The target is an IPT/TIG domain-containing protein from Blastococcus.

Target sequence: MSEPGVLELGTGFRDDDVSVLVDGREVWSAAGVTTDYSVGLAAVVPLPATGPGEIEVRVGDRARGTRQVQGQAAAGPLRLRCDLDPAGAMALGTAPEGPVF

Starting nanobody, numbered sequentially along the chain: EVQLVESGGGLVEAGGSLRLSCVASGLTSSIFSMAWFRQVPGQEREFVSHILWRLGITYYADSVKGRFTISRDNAKNAMYLQMNELKPDDTAVYYCAATRGASVAQTRVRNVDFWGQGTQVTVSS

Predicted complex (target, then binder):
């Protein structure tokens, strides 16, 4: 795979400490992650070279989720999205069609 | 590899203006934002402003809101910082930065993938 993937941190973030792990290894972290609702986005996380693996997102102590991903490039580089509802339930999956940030 | 070159620094009296430029070469489609940081000797680099590269949306540190304006020229792969109403506290080395990903509201030092060499801005009383 020639292009790196991305994980969008979308809606529901409120001054959160976020960690992103690939196969149990932290690849990104940030404090104070807050959604800008005029854009619908809190952050963009670059992902390492795409192979099959497990992506995990941790949001403080209030939310956590994992997603198994494949290394195929059916529509190009991997583009994932993470959203939180008001109760902190996490949706972690393929990013919907929309602007490229 | 991405290379960033700043220019436009100098000496200016308080209340004056300067315009900084940053020309990028080797930019790829993976760049999320470009940013300005500044640093006073003995202190950590401080976020000033960034622009989400494709969307053109801009964000500013509170200390510069209303006085500084970040902009871009995509055809030239250039970013600018117009600095108005300069104060002695704005004295610093200003750095251009690029990142593949960061928080929308600001870029932090650890988000930066590429740095320029910096340009000195000195604001005299």
């Amino acid at each position: 795979m020639s292009e790196p993937g991305v994980l969008e941190l979308g809606t529901g973030f409120r001054d959160d400490d976020v960690s992103v792990l690939v196969d149990g290894r932290e690849v990104w972290s940030a404090a104070g992650v807050t959604t800008d609702y005029s854009v619908g986005l809190a952050a963009v996380v670059p992902l390492p070279a795409t192979g099959p693996g497990e992506i995990e997102v941790r949001v403080g102590d209030r939310a956590r989720g994992t997603r198994q991903v494949q290394g195929q490039a059916a529509a190009g580089p991997l583009r994932l999205r993470c959203d939180l509802d008001p109760a902190g339930a996490m949706a972690l999956g393929t990013a919907p069609e929309g602007p490229v940030f | 590899e991405v290379q960033l070159v700043e220019s436009g620094g100098g000496l200016v009296e308080a209340g004056g203006s300067l315009r900084l430029s940053c020309v990028a070469s080797g930019l790829t489609s993976s760049i999320f934002s470009m940013a300005w940081f500044r640093q006073v000797p003995g202190q950590e680099r401080e976020f000033v402003s960034h622009i989400l590269w494709r969307l053109g949306i801009t964000y500013y540190a509170d200390s510069v809101k209303g006085r500084f304006t970040i902009s871009r020229d995509n055809a030239k792969n250039a970013m600018y910082l117009q600095m108005n109403e300069l104060k002695p506290d704005d004295t610093a080395v200003y750095y251009c930065a690029a990142t593949r990903g960061a928080s929308v509201a600001q870029t932090r030092v650890r988000n930066v993938d590429f740095w320029g060499q910096g340009t000195q801005v000195t604001v005299s009383s």

All structures and outcomes here are computed rather than measured, so each verdict on binding is a prediction from a modeled interface.

What does G101F+A102Y+R110K do to the starting nanobody, our first reference? In its CDR3 loop, G101 grazes target W28, V44 and P46, A102 forms a backbone hydrogen bond with target V44, and R110 brushes target S29.

Prediction: The variant is a much poorer predicted binder. It has no reliable placement on the target, so contacts cannot explain the loss.

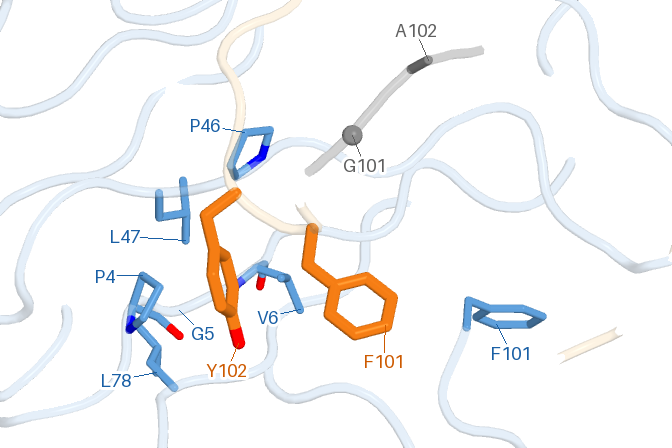
A102Y and G101F overlaid on the reference pose near target V6, P46 and F101, with old side chains gray, new ones orange and target residues blue. Each close-up shows one of several predicted models, with close polar atoms joined by dashes; some don't hold up in repeat predictions, and the text doesn't count them.

What about G101F+A102Y+A105H? The same pair near target V44 is joined by a swap at binder A105, which has no lasting contact.

Prediction: Another large predicted loss, with no dependable pose. The shared pair falls under suspicion, though perhaps only in this sequence context.

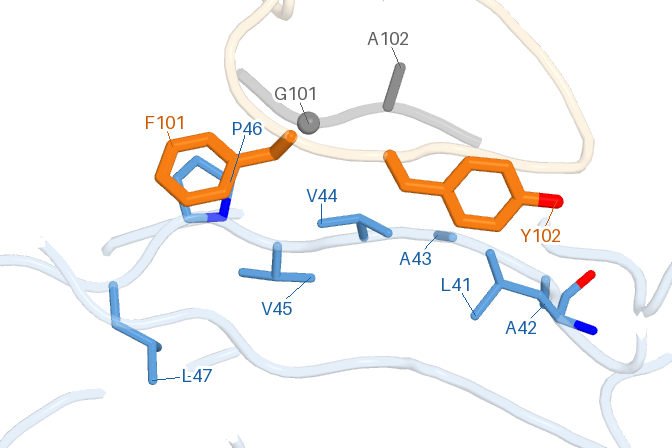
A102Y and G101F overlaid on the reference pose, beside target L41 through L47.

How does R54I+V104I+R108T fare? In CDR2, R54 rests on target F101 and hydrogen-bonds to its backbone. Binder V104 lies against target D36, L41 and A42, pairing backbones with A42, while R108 bonds to the backbone of target A31.

Prediction: Predicted affinity falls sharply, and the pose is uncertain. Losing the arginines' hydrogen bonds or enlarging the valine could each contribute.

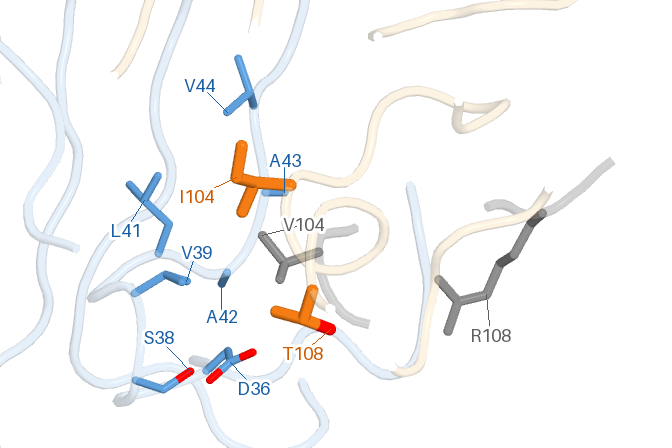
V104I and R108T with target D36, V39, L41 and A42.

And R54E+A102Y+R110K? This alters the binder's arginine on target F101, its alanine paired with target V44 and its arginine near target S29.

Prediction: This is a better predicted binder and becomes the reference. The pose shifts: Y102 keeps the backbone bond and adds side-chain packing on target V44, K110 meets target A31, and E54 makes no stable contact. Binder R108 gains a salt bridge to target D15, and I31 and R100 reach target V6 and W28, although binder F32 and R100 give up some packing. The gain may reflect the whole rearrangement.

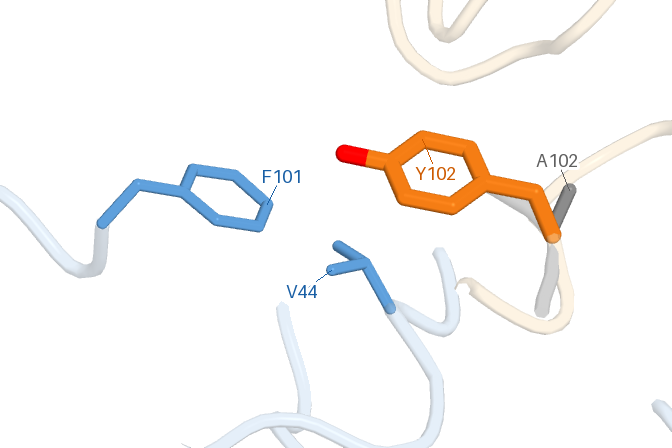
A102Y with target V44 and F101.

Where does Y59V+Y102L+V104R lead? Binder Y59 hydrogen-bonds to target D36, Y102 covers target V44, and V104 sits on target L41 and A42.

Prediction: Predicted affinity decreases steeply. V59 loses contact, while L102 holds target V44 and reaches target F101. R104 forms a salt bridge with target D36 but loses the packing and backbone bond at A42, along with L41. An exposed charge pair probably makes a poor substitute for that close fit.

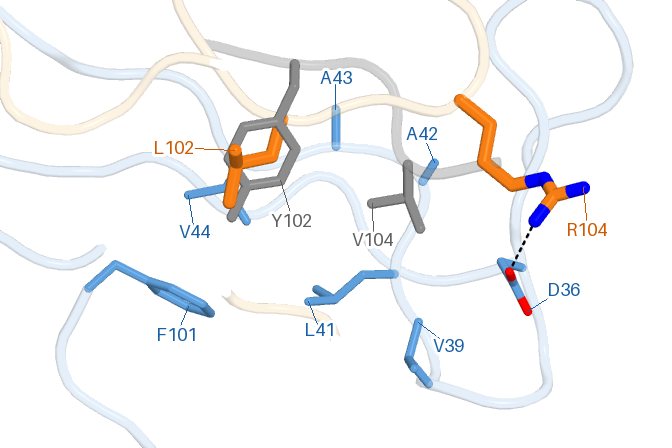
Y102L and V104R with target D36, L41, A42 and V44.

What follows from L55Y+Y102A+K110R? Binder L55 touches target F101, and the other swaps restore starting residues where Y102 and K110 meet target V44 and A31.

Prediction: The variant is inferior by the score. Y55 hydrogen-bonds to target E8 and also contacts L41, V44 and P99. However, A102 keeps only its backbone bond, R110 just skims target A31, and the bonds to target D36 and D15 disappear. These losses seem to outweigh the new contacts.

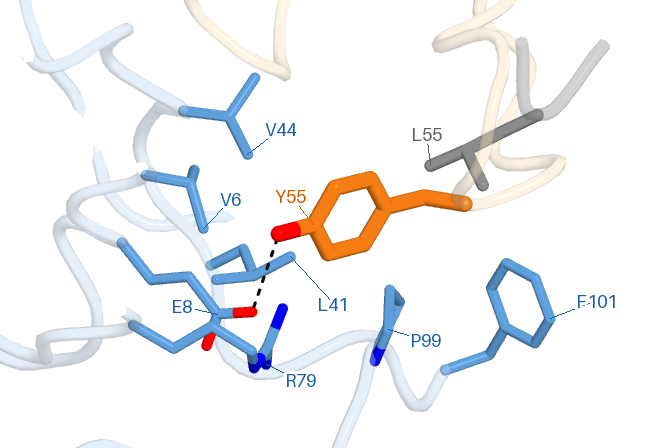
L55Y with target E8, L41, V44, P99 and F101.

How about L55M+G101K+Y102L? Binder L55 leans on target F101, G101 lies close to target W28, and Y102 pairs with target V44.

Prediction: A large predicted loss, in a different pose. M55 lands on target G5, V6 and P77, and neither K101 nor L102 holds a contact. Since leucine keeps the V44 bond in an earlier round, a likelier culprit is lysine's charge beside a nonpolar patch, though nothing isolates it.

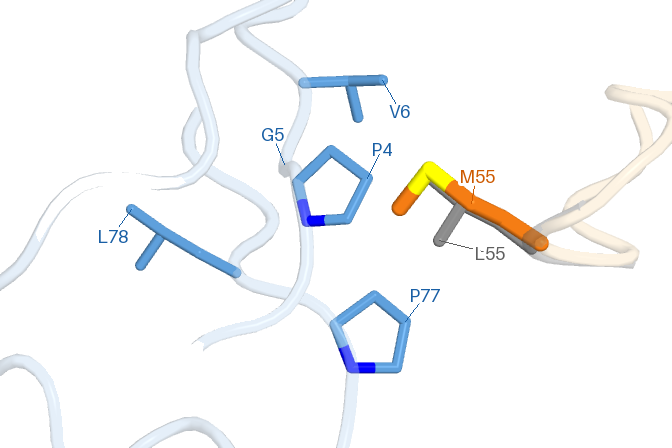
L55M near target G5, V6 and P77, with the reference binder overlaid on the variant's pose.

What does Y59F+G101F+S103L bring? Binder Y59 bonds to target D36, G101 makes only glancing contact around target W28, and S103 brushes target G32, V33, A42 and A43.

Prediction: Predicted affinity rises, making this the reference. Binder F101 settles against target W28 and L103 against target V33. F59, lacking the hydroxyl, lets go of target D36, and the I31 and R100 contacts with target V6 and W28 also go. Covering nonpolar surface plausibly more than pays for this. The F101 and Y102 pair from the opening rounds works here, so context matters.

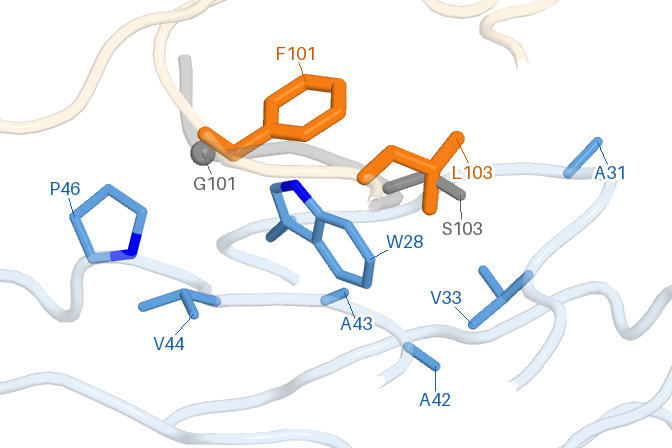
S103L and G101F with target W28, V33 and V44.

Does A105H+Q106L+V109P matter? None of these CDR3 residues touches the target consistently.

Prediction: It gives a predicted gain and takes over as the reference. H105 rests on target T34, and binder V104 now also reaches target V39. L106 and P109 stay off the target, but proline restricts the backbone and may help hold the loop in shape.

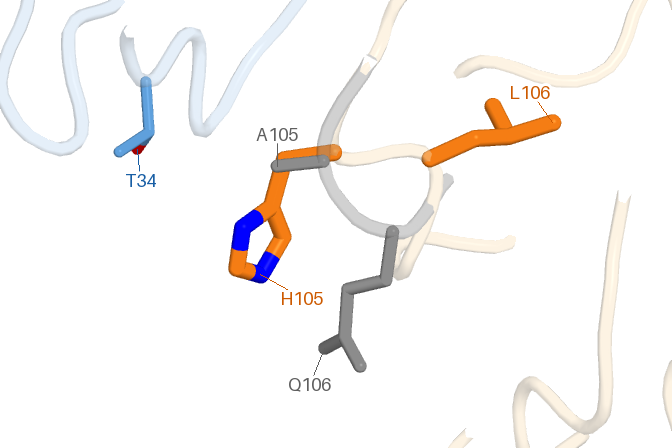
A105H and Q106L with target T34.

What comes of H105L+K110M+N111T? Binder H105 contacts target T34 and K110 contacts A31, while N111 lies on target A30 and hydrogen-bonds to the A31 backbone.

Prediction: The variant is far inferior by the score, with no trustworthy pose. Threonine's shorter reach might forfeit the asparagine's bond, but the other swaps could matter as much.

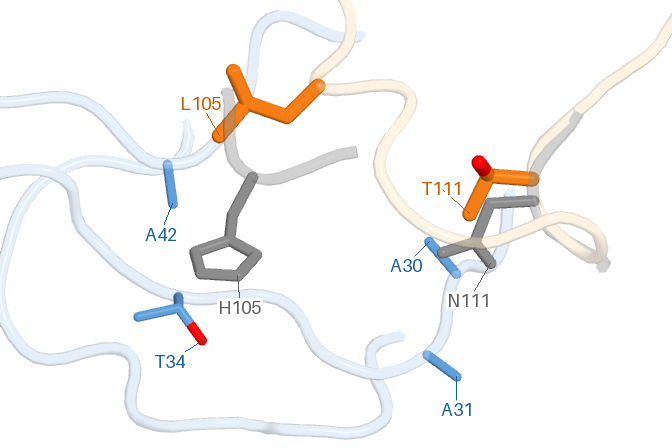
H105L and N111T overlaid on the reference pose near target A30, A31 and T34.

How does L55F+I57L+F101W compare? Binder L55 touches target F101, I57 grazes target V39, and the binder's own F101 lies against target W28.

Prediction: Predicted affinity drops heavily, and the model cannot place the binder with confidence. All these swaps stay hydrophobic, so size or shape may be the problem.

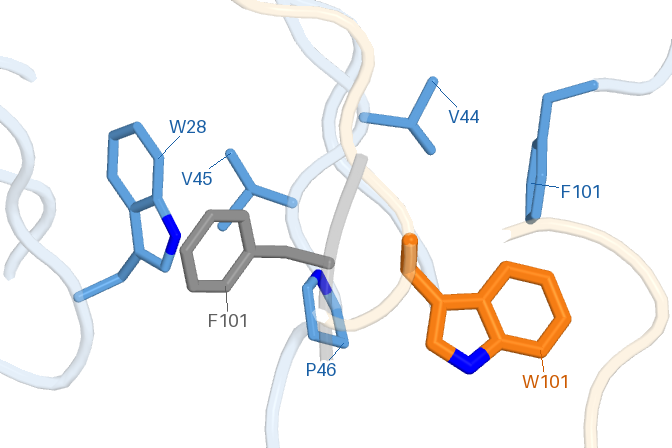
F101W with target W28, V44 and P46.

What is the effect of I31S+R100Y+V104N? In CDR1, I31 contacts target F101. Binder R100 skims target P46, and V104 nestles among target D36, V39, L41 and A42.

Prediction: A much poorer predicted binder results, without a settled pose. Serine and asparagine put polar groups where nonpolar side chains sat, a plausible cost.

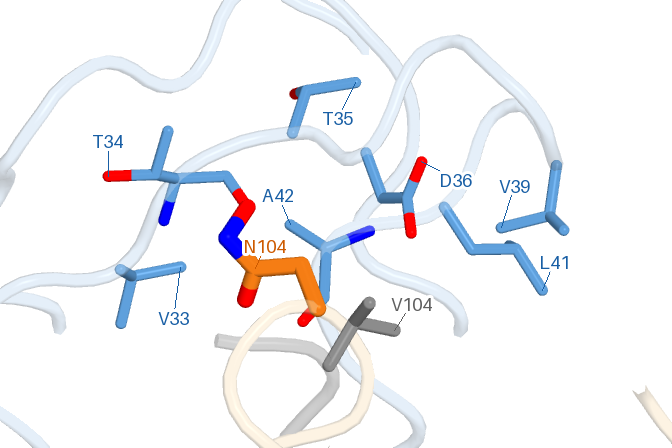
V104N with target D36, V39, L41 and A42.

And I57D+L103A+V104N? Binder I57 is just within reach of target V39, L103 covers target V33, and V104 occupies the site beside target L41.

Prediction: The predicted loss is again large and the pose unresolved. V104N recurs, which fits a preference for a nonpolar residue there, though this round also strips away other hydrophobic side chains.

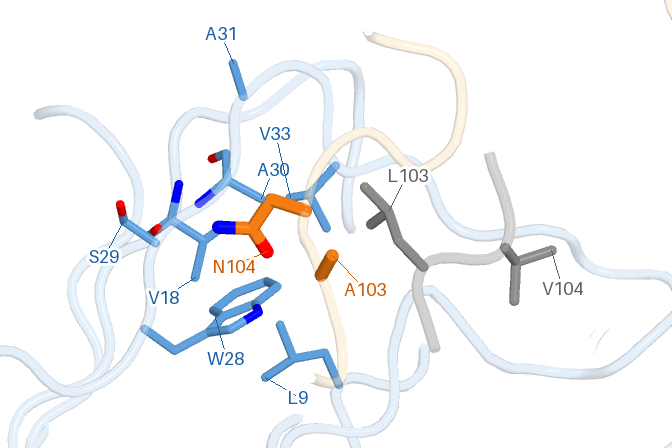
V104N and L103A overlaid on the reference pose, with target W28, A30, A31 and V33.

What happens with F101G+Y102A+V104A? These binder residues currently cover target W28, V44 and the V39 and L41 site, respectively.

Prediction: Predicted affinity decreases greatly, although the backbone bonds to target V44 and A42 survive. G101 only grazes target W28, A102 touches target F101, A104 retains just A42, and L103 moves from target V33 to W28. Backbone pairing apparently needs side-chain packing to support it.

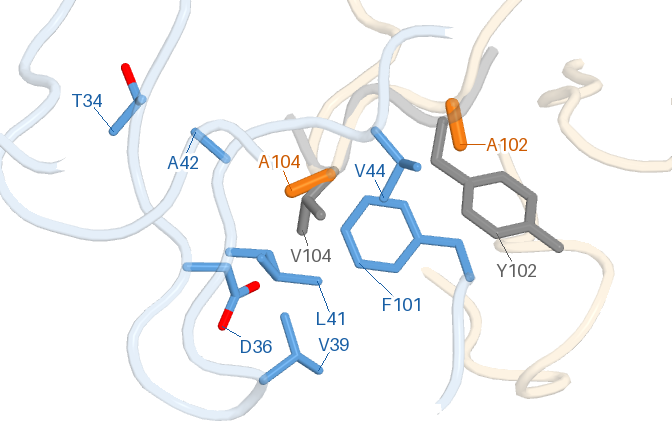
V104A and Y102A with target V39, L41, A42 and V44.

Where does R100Y+F101I+Y102L leave things? Binder R100 is at the edge of target P46, with F101 on target W28 and Y102 on target V44.

Prediction: Far inferior by the score, and no pose is convincing. Branched isoleucine may fit the tryptophan less well than a flat ring does, but there are no contacts to confirm it.

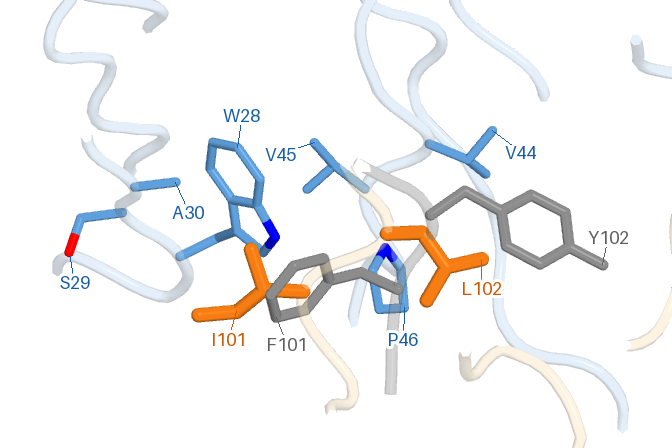
Y102L and F101I with target W28, V44 and P46.

What about I31V+Y102W+V104Y? Binder I31 meets target F101, while Y102 and V104 lie along the target strand carrying V44 and A42.

Prediction: Predicted affinity falls a long way as the pose shifts. Both backbone bonds remain, but W102 no longer packs against target V44, Y104 packs only against target D36, and V31 loses contact. The bigger rings probably cannot sit as closely.

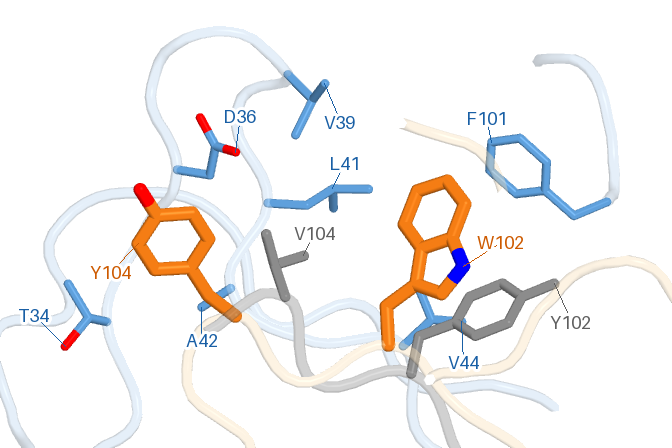
V104Y and Y102W with target D36, L41, A42 and V44.

How does F101E+L103V+N111T turn out? Binder F101 and L103 cover target W28 and V33, and N111 bonds to the backbone of target A31.

Prediction: It is a far poorer predicted binder, with no reliable pose. Glutamate, like lysine earlier, brings charge to the nonpolar W28 patch, a possible cause alongside the shortened side chains at 103 and 111.

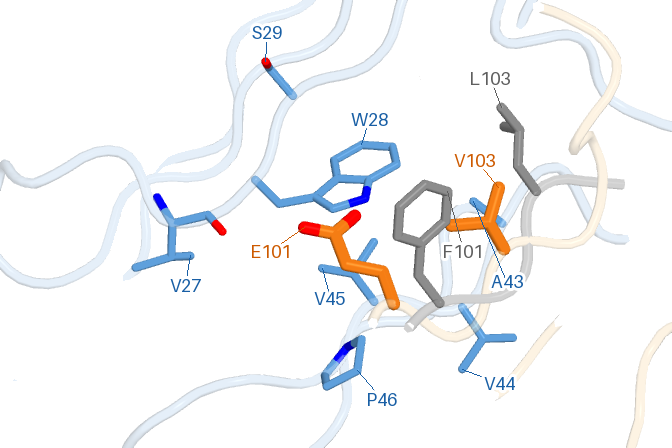
L103V and F101E overlaid on the reference pose near target W28, A43 and V44.

What does L103Y+K110W+N111F do? Binder L103 touches target V33, and K110 and N111 sit against the target's A30 and A31 stretch.

Prediction: The predicted loss is large and the placement uncertain. Bulky rings may crowd this surface, and phenylalanine cannot make the asparagine's side-chain hydrogen bond.

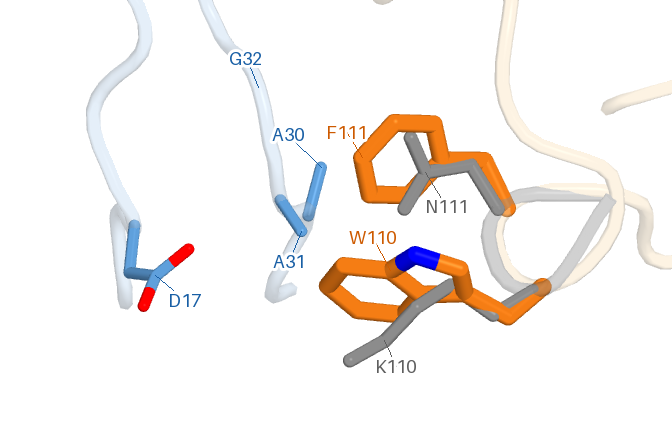
K110W and N111F overlaid on the reference pose near target D17, A30, A31 and G32.

And L55E+Y102V+K110S? The outgoing binder residues rest on target F101, V44 and A31, in that order.

Prediction: Predicted affinity is essentially unchanged, and the reference stays. E55 and S110 lose their contacts, V102 keeps both the backbone bond and the packing at target V44, and binder I31 picks up target P46. This suggests that 55 and 110 are peripheral and that 102 needs no aromatic ring.

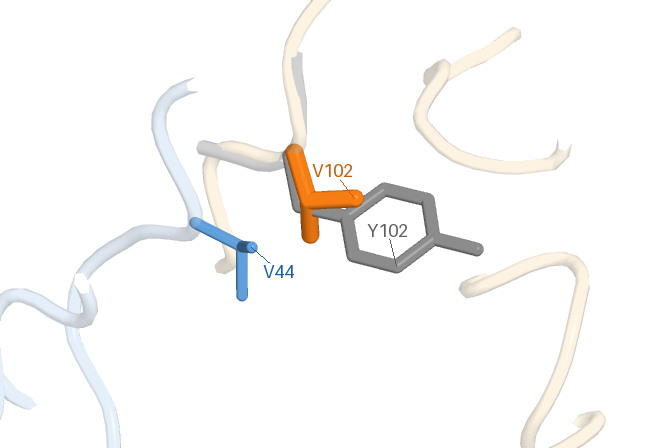
Y102V with target V44.

The best design overall carries R54E+A102Y+R110K, Y59F+G101F+S103L and A105H+Q106L+V109P. It is a far better predicted binder than the start, with a confidently modeled interface.

Final sequence: EVQLVESGGGLVEAGGSLRLSCVASGLTSSIFSMAWFRQVPGQEREFVSHILWELGITFYADSVKGRFTISRDNAKNAMYLQMNELKPDDTAVYYCAATRFYLVHLTRPKNVDFWGQGTQVTVSS

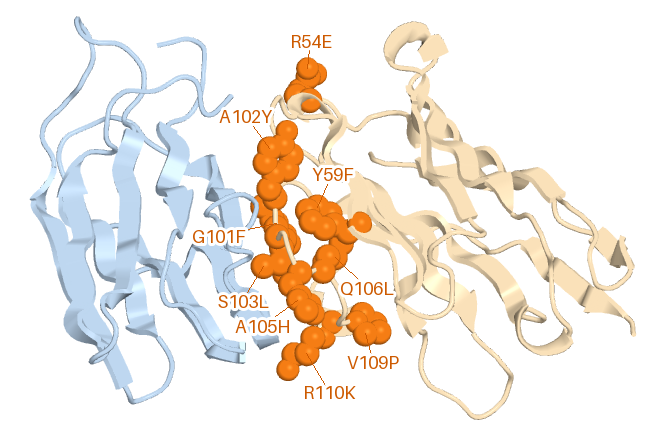
The whole final complex, with the target pale blue, the binder pale orange and side chains that differ from the start as orange spheres.

The predictions favor a CDR3 that pairs with the target's strand through backbone bonds, from binder 102 to V44 and from 104 to A42, backed by well-fitted nonpolar side chains. That means phenylalanine at 101 for target W28, tyrosine or perhaps valine at 102 for target V44, leucine at 103 for target V33, and compact valine at 104 for target V39 and L41. Around this core, they favor keeping binder H105 on target T34, R108 paired with target D15 and N111 bonded to target A31. Binder 55 and 110 look more forgiving.

The predictions disfavor charge at 101, polar or bulky residues at 104, larger rings at 101 through 103, and trimming the core to glycine and alanine. Because every round combines swaps, each of these preferences is an inference about residues in context.